# Mutating a minibinder against BrxE

The target is the BREX-6 system BrxE protein from Bdellovibrionales.

Target sequence: MKKQKAIQAIEQEGILLVYPIKNSPEPDSLWAHLWPRSKMVWEWDADADHKVSDLWLLKEELSRSGKVVYAKWYQNRATFFSQEAFVNMLAFQRSEAPLSPNSQVILEALEMDSPLSTKQLKEIADLQGRDMESTYNRAMKTLWQRLLIVAFGEVEDSSFPSTAVGASRTLFEPLWEQSLAISPEKAEAYLIKKLGVENKFWKFAKKIQATKT

Starting minibinder: MKVSDEEVEKELEKVQKRVEAEVVEIVEEIGLDPKTSEEDLKVAAMDVFLDFLSDSGLGPEAIDGGDPFVREAFKEVFKKSKELFRKVIRKRRR

Structure prediction before any mutation:
């Protein structure tokens, strides 16, 4: 079953994008593990093969499985973590830096009631207007990068189902609690051993951590 | 799912606006430059587009599935987005 193969790949590697950024092995992706010899093509291309659509459906299923963690972490892109990598990344990146008012309102709402859709979050934060897209996206980008929120399936609250988002502390409370018991130094050692010092995910984590000191 | 043509256009407009707002940062983060192959540019643009579609609720099924209006509207937005990536890449050369 492709779901089990995907979970195994994420557990083996620790961190994978969903889709590749370029036709290259880095950053590593679930696409590359499922179809290592295939290039991404749109459904209207001459050699369409439905893999883009198939992976889209698989990622939504994985996001609500509870077995792996989906966040828009790496450069705001869909990223899966194994549970162990997520726990260690939380511990490594943990910051007391204040959030913006908009990010704080969104996080507090999600800590009370998770998961919610983009429409619900924009309503709660009073960011529904056409001119507020940029402001909303900036607020969410901070929460994604700090791993304070995760994706968890979809919500059908409009004409189109949209990604459901929840607070990491709420939806993955056991993992959140485990992260509180891990020192930043032990988390760093885990991540270096798992990823390697030249790994692009590791370099990104260091950039985030350095920015928030 | 049954949605009006106007709703589809509205959602795709949001995607286009996000690409316009973020393209400079994305080009820099990925490291796209004039040496980037057309295939790598396509894949980078596809990855960004798929990510933005997740927030709009338009899945690949809506694009693939058989509503020709959705498919053609999406193709147009994607084409415009790729051209924007090319314009930004060219400006980095001076």
């Amino acid at each position: 079953m492709k779901k089990q193969k995907a979970i195994q790949a994420i557990e083996q590697e620790g961190i994978l994008l969903v889709y590749p950024i370029k036709n290259s092995p880095e950053p590593d992706s679930l696409w590359a593990h499922l179809w290592p010899r295939s290039k991404m093509v749109w459904e209207w291309d001459a050699d369409a093969d439905h893999k883009v659509s198939d992976l889209w459906l698989l990622k939504e299923e994985l996001s609500r499985s509870g077995k792996v963690v989906y966040a828009k972490w790496y450069q705001n892109r869909a990223t899966f973590f194994s549970q162990e990598a997520f726990v260690n990344m939380l511990a490594f990146q943990r910051s007391e830096a204040p959030l913006s008012p908009n990010s704080q309102v969104i996080l507090e709402a999600l800590e009370m009631d998770s998961p919610l859709s983009t429409k619900q979050l924009k309503e709660i934060a009073d960011l529904q207007g056409r001119d507020m897209e940029s402001t909303y996206n900036r607020a969410m980008k901070t929460l994604w990068q700090r791993l304070l929120i995760v994706a968890f399936g979809e919500v059908e609250d409009s004409s189109f189902p949209s990604t459901a988002v929840g607070a990491s502390r709420t939806l993955f409370e056991p993992l959140w609690e485990q992260s509180l018991a891990i020192s930043p130094e032990k988390a760093e050692a885990y991540l270096i051993k798992k990823l390697g010092v030249e790994n692009k995910f590791w370099k990104f984590a260091k950039k985030i951590q350095a920015t928030k000191t | 799912m049954k949605v009006s043509d106007e709703e589809v256009e509205k959602e795709l407009e949001k995607v286009q606006k996000r690409v316009e707002a973020e393209v400079v940062e994305i080009v820099e983060e990925i490291g796209l430059d004039p040496k980037t192959s057309e295939e790598d540019l396509k894949v980078a643009a596809m990855d960004v587009f798929l990510d933005f579609l997740s927030d709009s609720g338009l899945g690949p099924e809506a694009i693939d599935g058989g509503d020709p209006f959705v498919r053609e509207a999406f193709k147009e937005v994607f084409k415009k987005s790729k051209e924007l990536f090319r314009k930004v890449i060219r400006k980095r050369r001076r």

All structures here are computer models, and the effects on binding are predicted by scoring them, not measured.

## Helix 2 and its neighbors

The binder's Val43 rests against the target's Pro20, Lys22 and Met40, and its Lys75 against the target's Trp44. What does V43T+K75D do?

Prediction: The mutant is strongly disfavored by the calculation, which finds no reliable complex. A short, negative aspartate may be a poor replacement for lysine's long chain beside an indole ring, but the two effects cannot be separated. The starting sequence remains the working design.

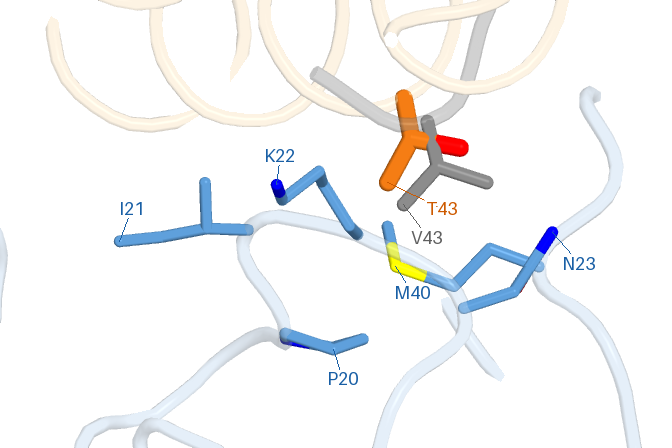
V43T overlaid on the working design's pose near target Pro20, Lys22 and Met40, with the old side chain gray, the new one orange and target residues blue. In every panel, a dashed line is a polar contact in that particular model; the discussion ignores those that don't recur across predictions.

Binder Arg18 touches target Asn137 and lies near the similarly charged Lys72. Binder Asp64 hydrogen-bonds to target His50 and presses against the acidic Glu43. How does R18N+D64A fare?

Prediction: The pair is predicted to be harmless but no real help, and is not kept. Asn18 hydrogen-bonds to target Asn137, Ala64 only grazes Glu43, and binder Glu39 loses its hydrogen bond to target Asn23. Relief from charge repulsion may be offset by the lost bonds.

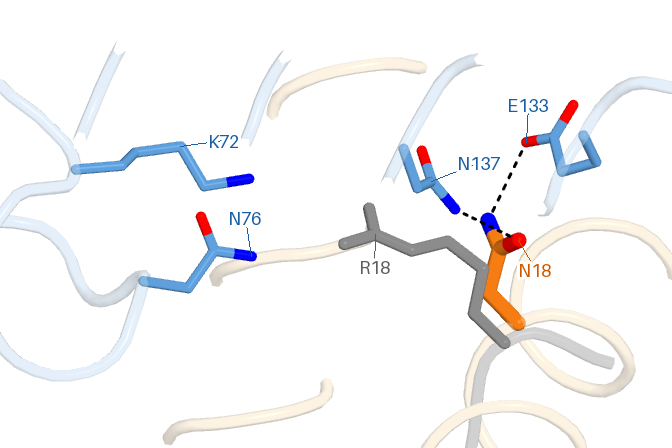
R18N with target Lys72, Asn76, Glu133 and Asn137.

In the working design, binder Glu39 still hydrogen-bonds to target Asn23. What if E39D shortens it by one carbon?

Prediction: The result is far inferior by the score, with no dependable pose. The contacts do not explain this, since the previous mutant lost that bond without an overall penalty. The verdict may be specific to this surrounding sequence.

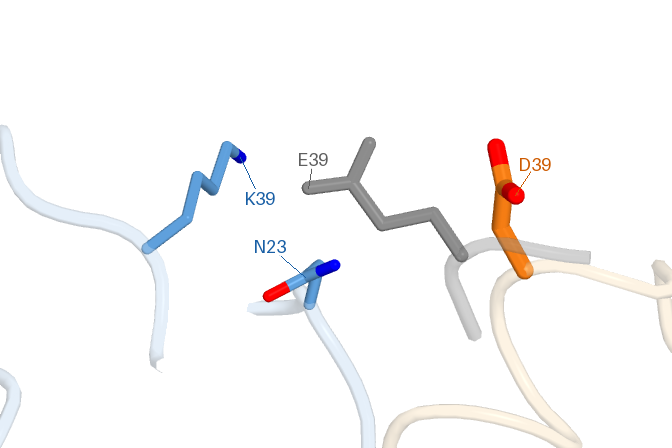
E39D overlaid on the working design's pose, beside target Asn23 and Lys39.

On helix 2, binder Met46 nestles against target Met40, Val41 and Trp42. Can M46K take its place?

Prediction: The swap is computed to be highly unfavorable, and the model cannot place the binder with confidence. Lysine is similarly long and flexible, but its charge probably loses contact with water in this greasy patch without gaining a partner.

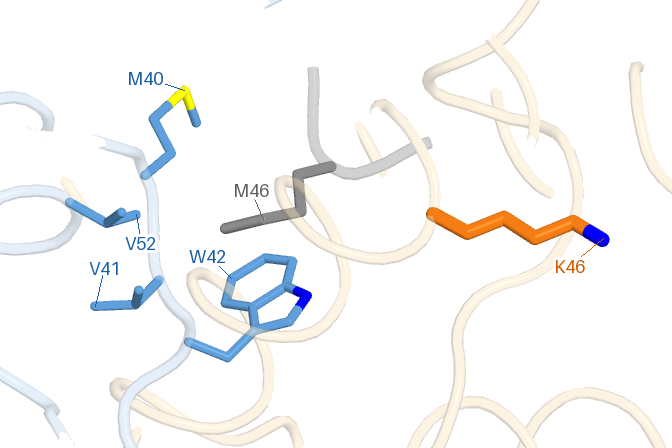
M46K overlaid on the working design's pose among target Met40, Val41, Trp42 and Val52.

Binder Asp40 leans on target Lys22 and hydrogen-bonds to the backbone of Asn23. What comes of D40P?

Prediction: It is predicted to be very harmful, leaving no convincing complex. Proline cannot make that side-chain bond, and its ring may also distort helix 2.

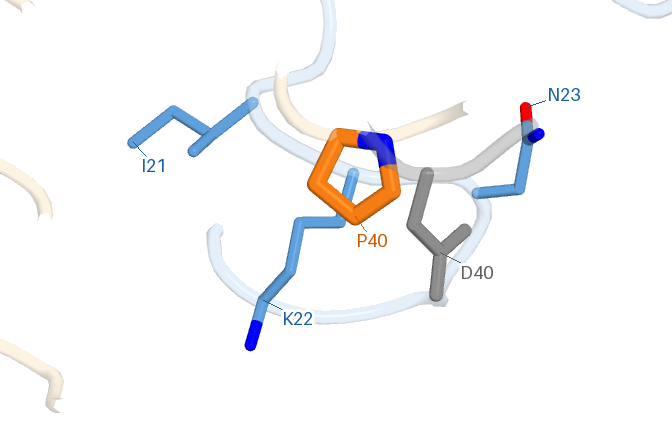
D40P overlaid on the working design's pose next to target Ile21, Lys22 and Asn23.

## The target's Ile21, Phe160 and Lys141

Binder Val3 touches target Ser159 and Phe160, while binder Ala44 makes a backbone hydrogen bond with target Ile21. Where does V3P+A44L land?

Prediction: This mutant is superior by the score and becomes the working design. Pro3 sits against Phe160, and Leu44 against Ile21. Elsewhere, binder Glu13 gains a salt bridge to target Arg130, Asp47 reaches target Tyr19, and Ile30 trades target Arg77 for Gln75. Leucine may cover more nonpolar surface and proline may steady the binder's tip, but neither was tested alone.

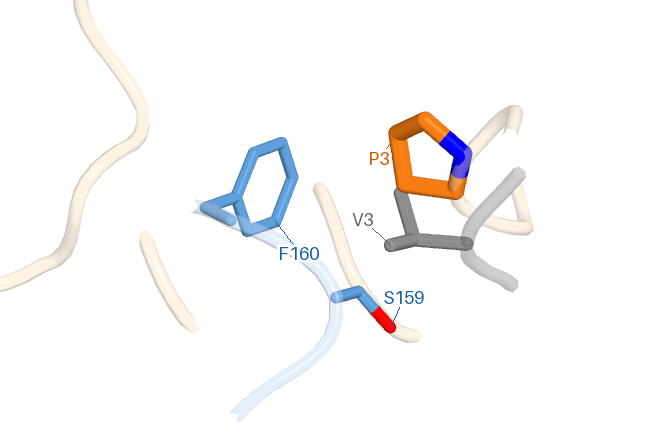
V3P beside target Ser159 and Phe160.

Gly57, in the binder loop after helix 2, just brushes target Phe160, Pro161 and Ser162. What happens with G57L?

Prediction: The calculation heavily disfavors it and settles on no trustworthy pose. The loop may need backbone angles that suit glycine, or may lack room for a side chain.

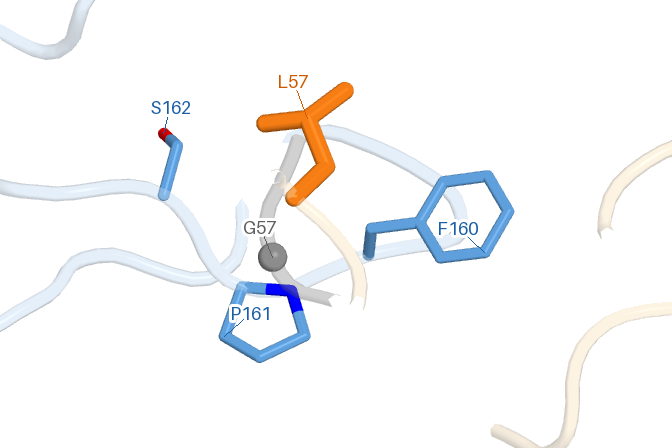
G57L with target Phe160, Pro161 and Ser162.

On helix 1, binder Glu25 forms a salt bridge with target Lys141. How does E25W compare?

Prediction: It is much inferior by the score. Trp25 lies against target Gln75, Asn76 and Lys141, and binder Arg18 and Glu22 gain polar contacts with target Glu133 and Asn76, respectively. However, binder Glu29 loses its hold on Gln75 and Lys141. Both glutamate bridges to Lys141 are gone, suggesting that charge pairing matters more here than added bulk.

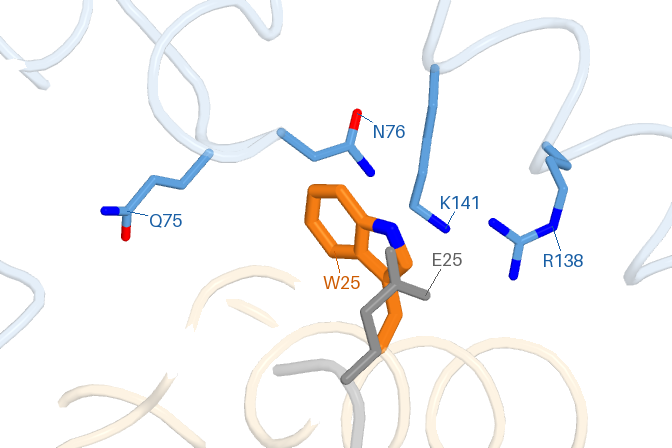
E25W among target Gln75, Asn76, Arg138 and Lys141.

## The tryptophan patch and its basic rim

Binder Asp51 forms salt bridges with target Lys72 and Arg77, Gly57 skims the target's Phe160 loop, and Lys75 lies on target Trp44. What is the effect of D51S+G57S+K75A?

Prediction: The combination is computed to be very unfavorable. Ser51 makes backbone-mediated hydrogen bonds with target Lys72 and Asn76 but has no charge, Ser57 makes only glancing contact, and Ala75 scarcely reaches Trp44. The bridge from binder Glu13 to target Arg130 also disappears. Lost charge pairing, lost packing and a stiffer loop could each contribute.

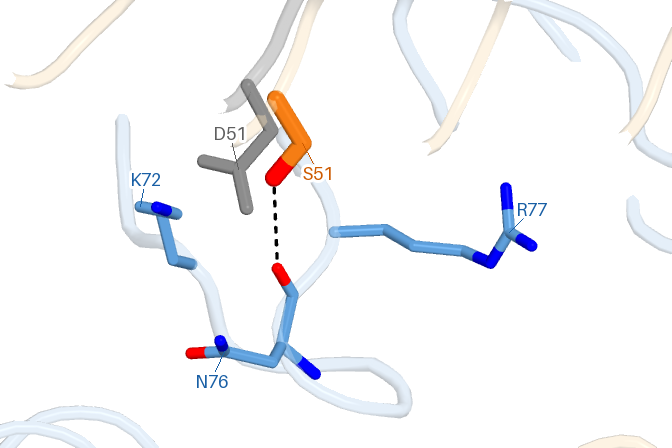
D51S near target Lys72, Asn76 and Arg77.

Binder Asp47 touches target Tyr19 and pairs with Arg77, Leu50 fits among target Tyr19, Trp42, Val52 and Trp56, and Gly57 borders target Phe160. What about D47P+L50V+G57Y?

Prediction: The mutant is predicted to be severely harmful, with no credible bound arrangement. Proline could kink helix 2 and valine could underfill the pocket, while replacing Gly57 has already proved costly on its own.

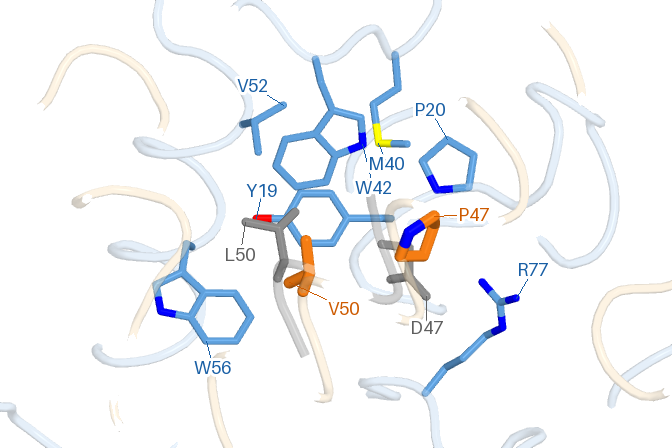
L50V and D47P with target Tyr19, Trp42, Val52, Trp56 and Arg77.

Binder Asp40 contacts target Lys22 and Asn23, and Phe74, on helix 4, meets target Trp42 and Trp44. How does the calculation treat D40F+F74Y?

Prediction: It is sharply disfavored, and its placement is uncertain. Like proline, phenylalanine at 40 gives up aspartate's charge and hydrogen bond. Tyrosine's hydroxyl might also fit badly beside the tryptophans, though the blame cannot be divided.

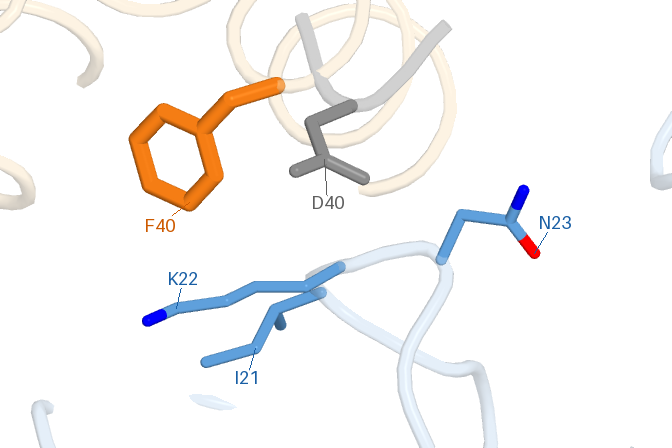
D40F overlaid on the working design's pose by target Ile21, Lys22 and Asn23.

Binder Leu50 is surrounded by target Tyr19, Trp42, Val52 and Trp56. What does L50E do on its own?

Prediction: The score puts it far below the working design, and no reliable pose emerges. Burying a carboxylate in a largely nonpolar pocket is the likely cost.

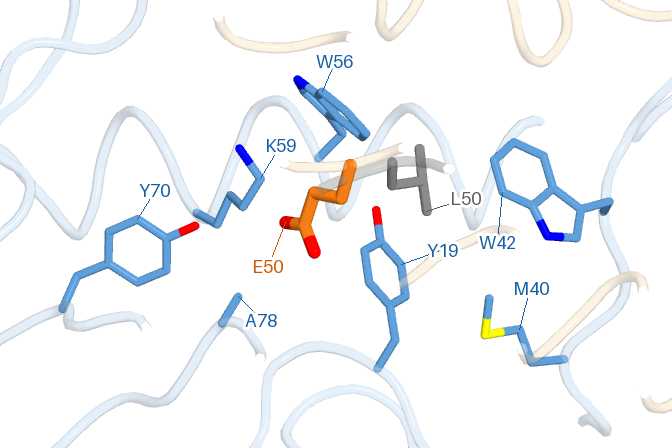
L50E with target Tyr19, Met40, Trp42, Trp56 and Lys59.

Binder Phe74 sets its ring against target Trp42 and Trp44. What follows from F74M?

Prediction: This mutation is favored by the calculation and joins the working design. Met74 touches Trp44 but no longer Trp42, and binder Ile30 regains target Arg77. Meanwhile, binder Glu13, Glu39 and Leu50 lose their respective contacts with target Arg130, Asn23 and Trp56. The contacts alone do not account for the gain, though a flexible nonpolar chain may settle more easily here than a rigid ring.

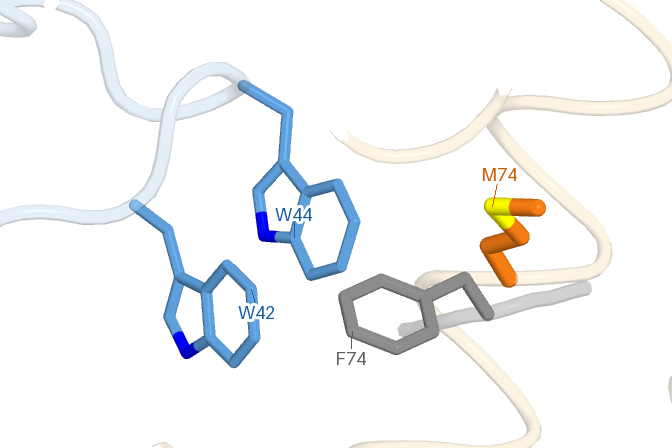
F74M against target Trp42 and Trp44.

## Helix ends and the Pro20 loop

Binder Glu29 engages target Gln75 and forms a salt bridge with Lys141. Binder Gly59 lightly touches target Trp56, and Ala62 grazes target Glu43 and Trp44. What does E29H+G59W+A62N bring?

Prediction: It is computed to be deeply unfavorable, and the model yields no convincing complex. Histidine would probably weaken the pairing with Lys141, and tryptophan could crowd the loop, but no single mutation is isolated.

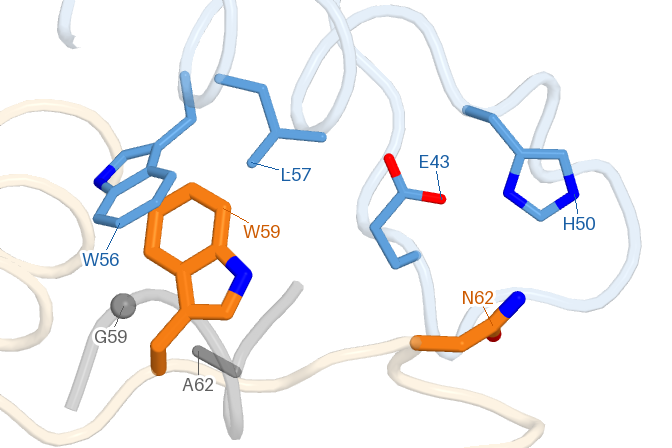
G59W and A62N overlaid on the working design's pose near target Glu43, His50, Trp56 and Leu57.

Binder Glu39 now pairs with target Lys39, Val43 lies along target Pro20, Ile21 and Lys22, and Asp47 touches target Ile21 and bridges to Arg77. How does E39D+V43T+D47T turn out?

Prediction: The mutant is superior by the score and is carried forward. Asp39 keeps the salt bridge and makes a backbone hydrogen bond to target Asn23. Thr43 preserves valine's packing and also bonds to Asn23, as does binder Asp40. Thr47 gives up Arg77 but touches target Tyr19 and hydrogen-bonds to the backbone of Pro20, and binder Leu50 regains target Trp56.

Short polar side chains seem to suit this loop together. E39D alone and V43T with K75D both fared badly earlier, so context evidently matters. The difference could come from D47T, the mutations kept since then, or both.

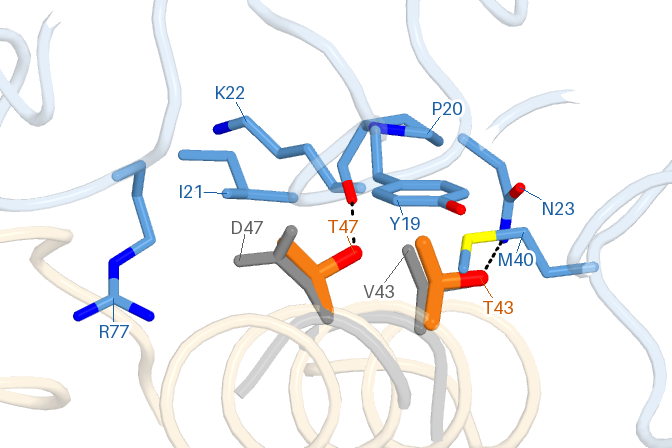
V43T and D47T along target Tyr19, Pro20, Ile21, Asn23 and Arg77.

## What BrxE wants from a binder

The best design carries V3P+E39D+V43T+A44L+T47 in place of Asp47, together with F74M. It is far superior to the start by the score, and its interface is predicted with confidence.

Final minibinder: MKPSDEEVEKELEKVQKRVEAEVVEIVEEIGLDPKTSEDDLKTLAMTVFLDFLSDSGLGPEAIDGGDPFVREAMKEVFKKSKELFRKVIRKRRR

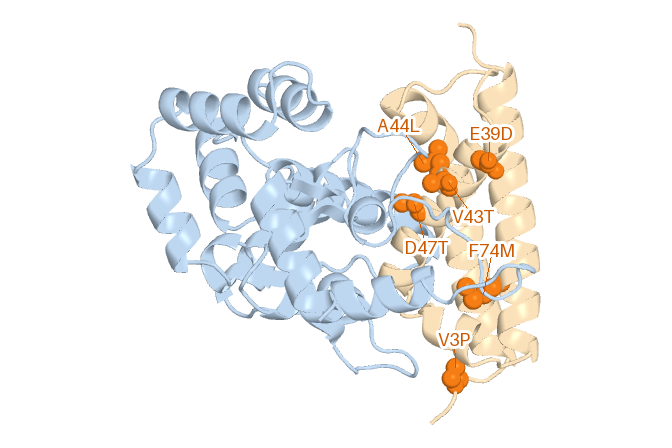
The final complex, with the target pale blue, the binder pale orange and side chains that differ from the start as orange spheres.

The predictions favor a nonpolar center. Binder Met46 and Leu50 cover the patch around target Trp42 and Trp56, and a charge at either position is strongly disfavored. Target Trp44 is met by binder Lys75, Phe78 and position 74, where methionine is preferred to phenylalanine.

Along the target loop from Pro20 to Asn23, the calculation favors short hydrogen-bonding residues as a set: binder Asp39, Asp40, Thr43 and Thr47. Binder Leu44 against target Ile21 and Pro3 against target Phe160 are favored as a pair.

Around the rim, the predictions favor keeping acids opposite the target's bases, with binder Glu25 and Glu29 facing Lys141, and Asp51 facing Arg77. They argue against proline within helix 2, against replacing binder Gly57, and against trading the charge pairing at Lys141 for aromatic bulk.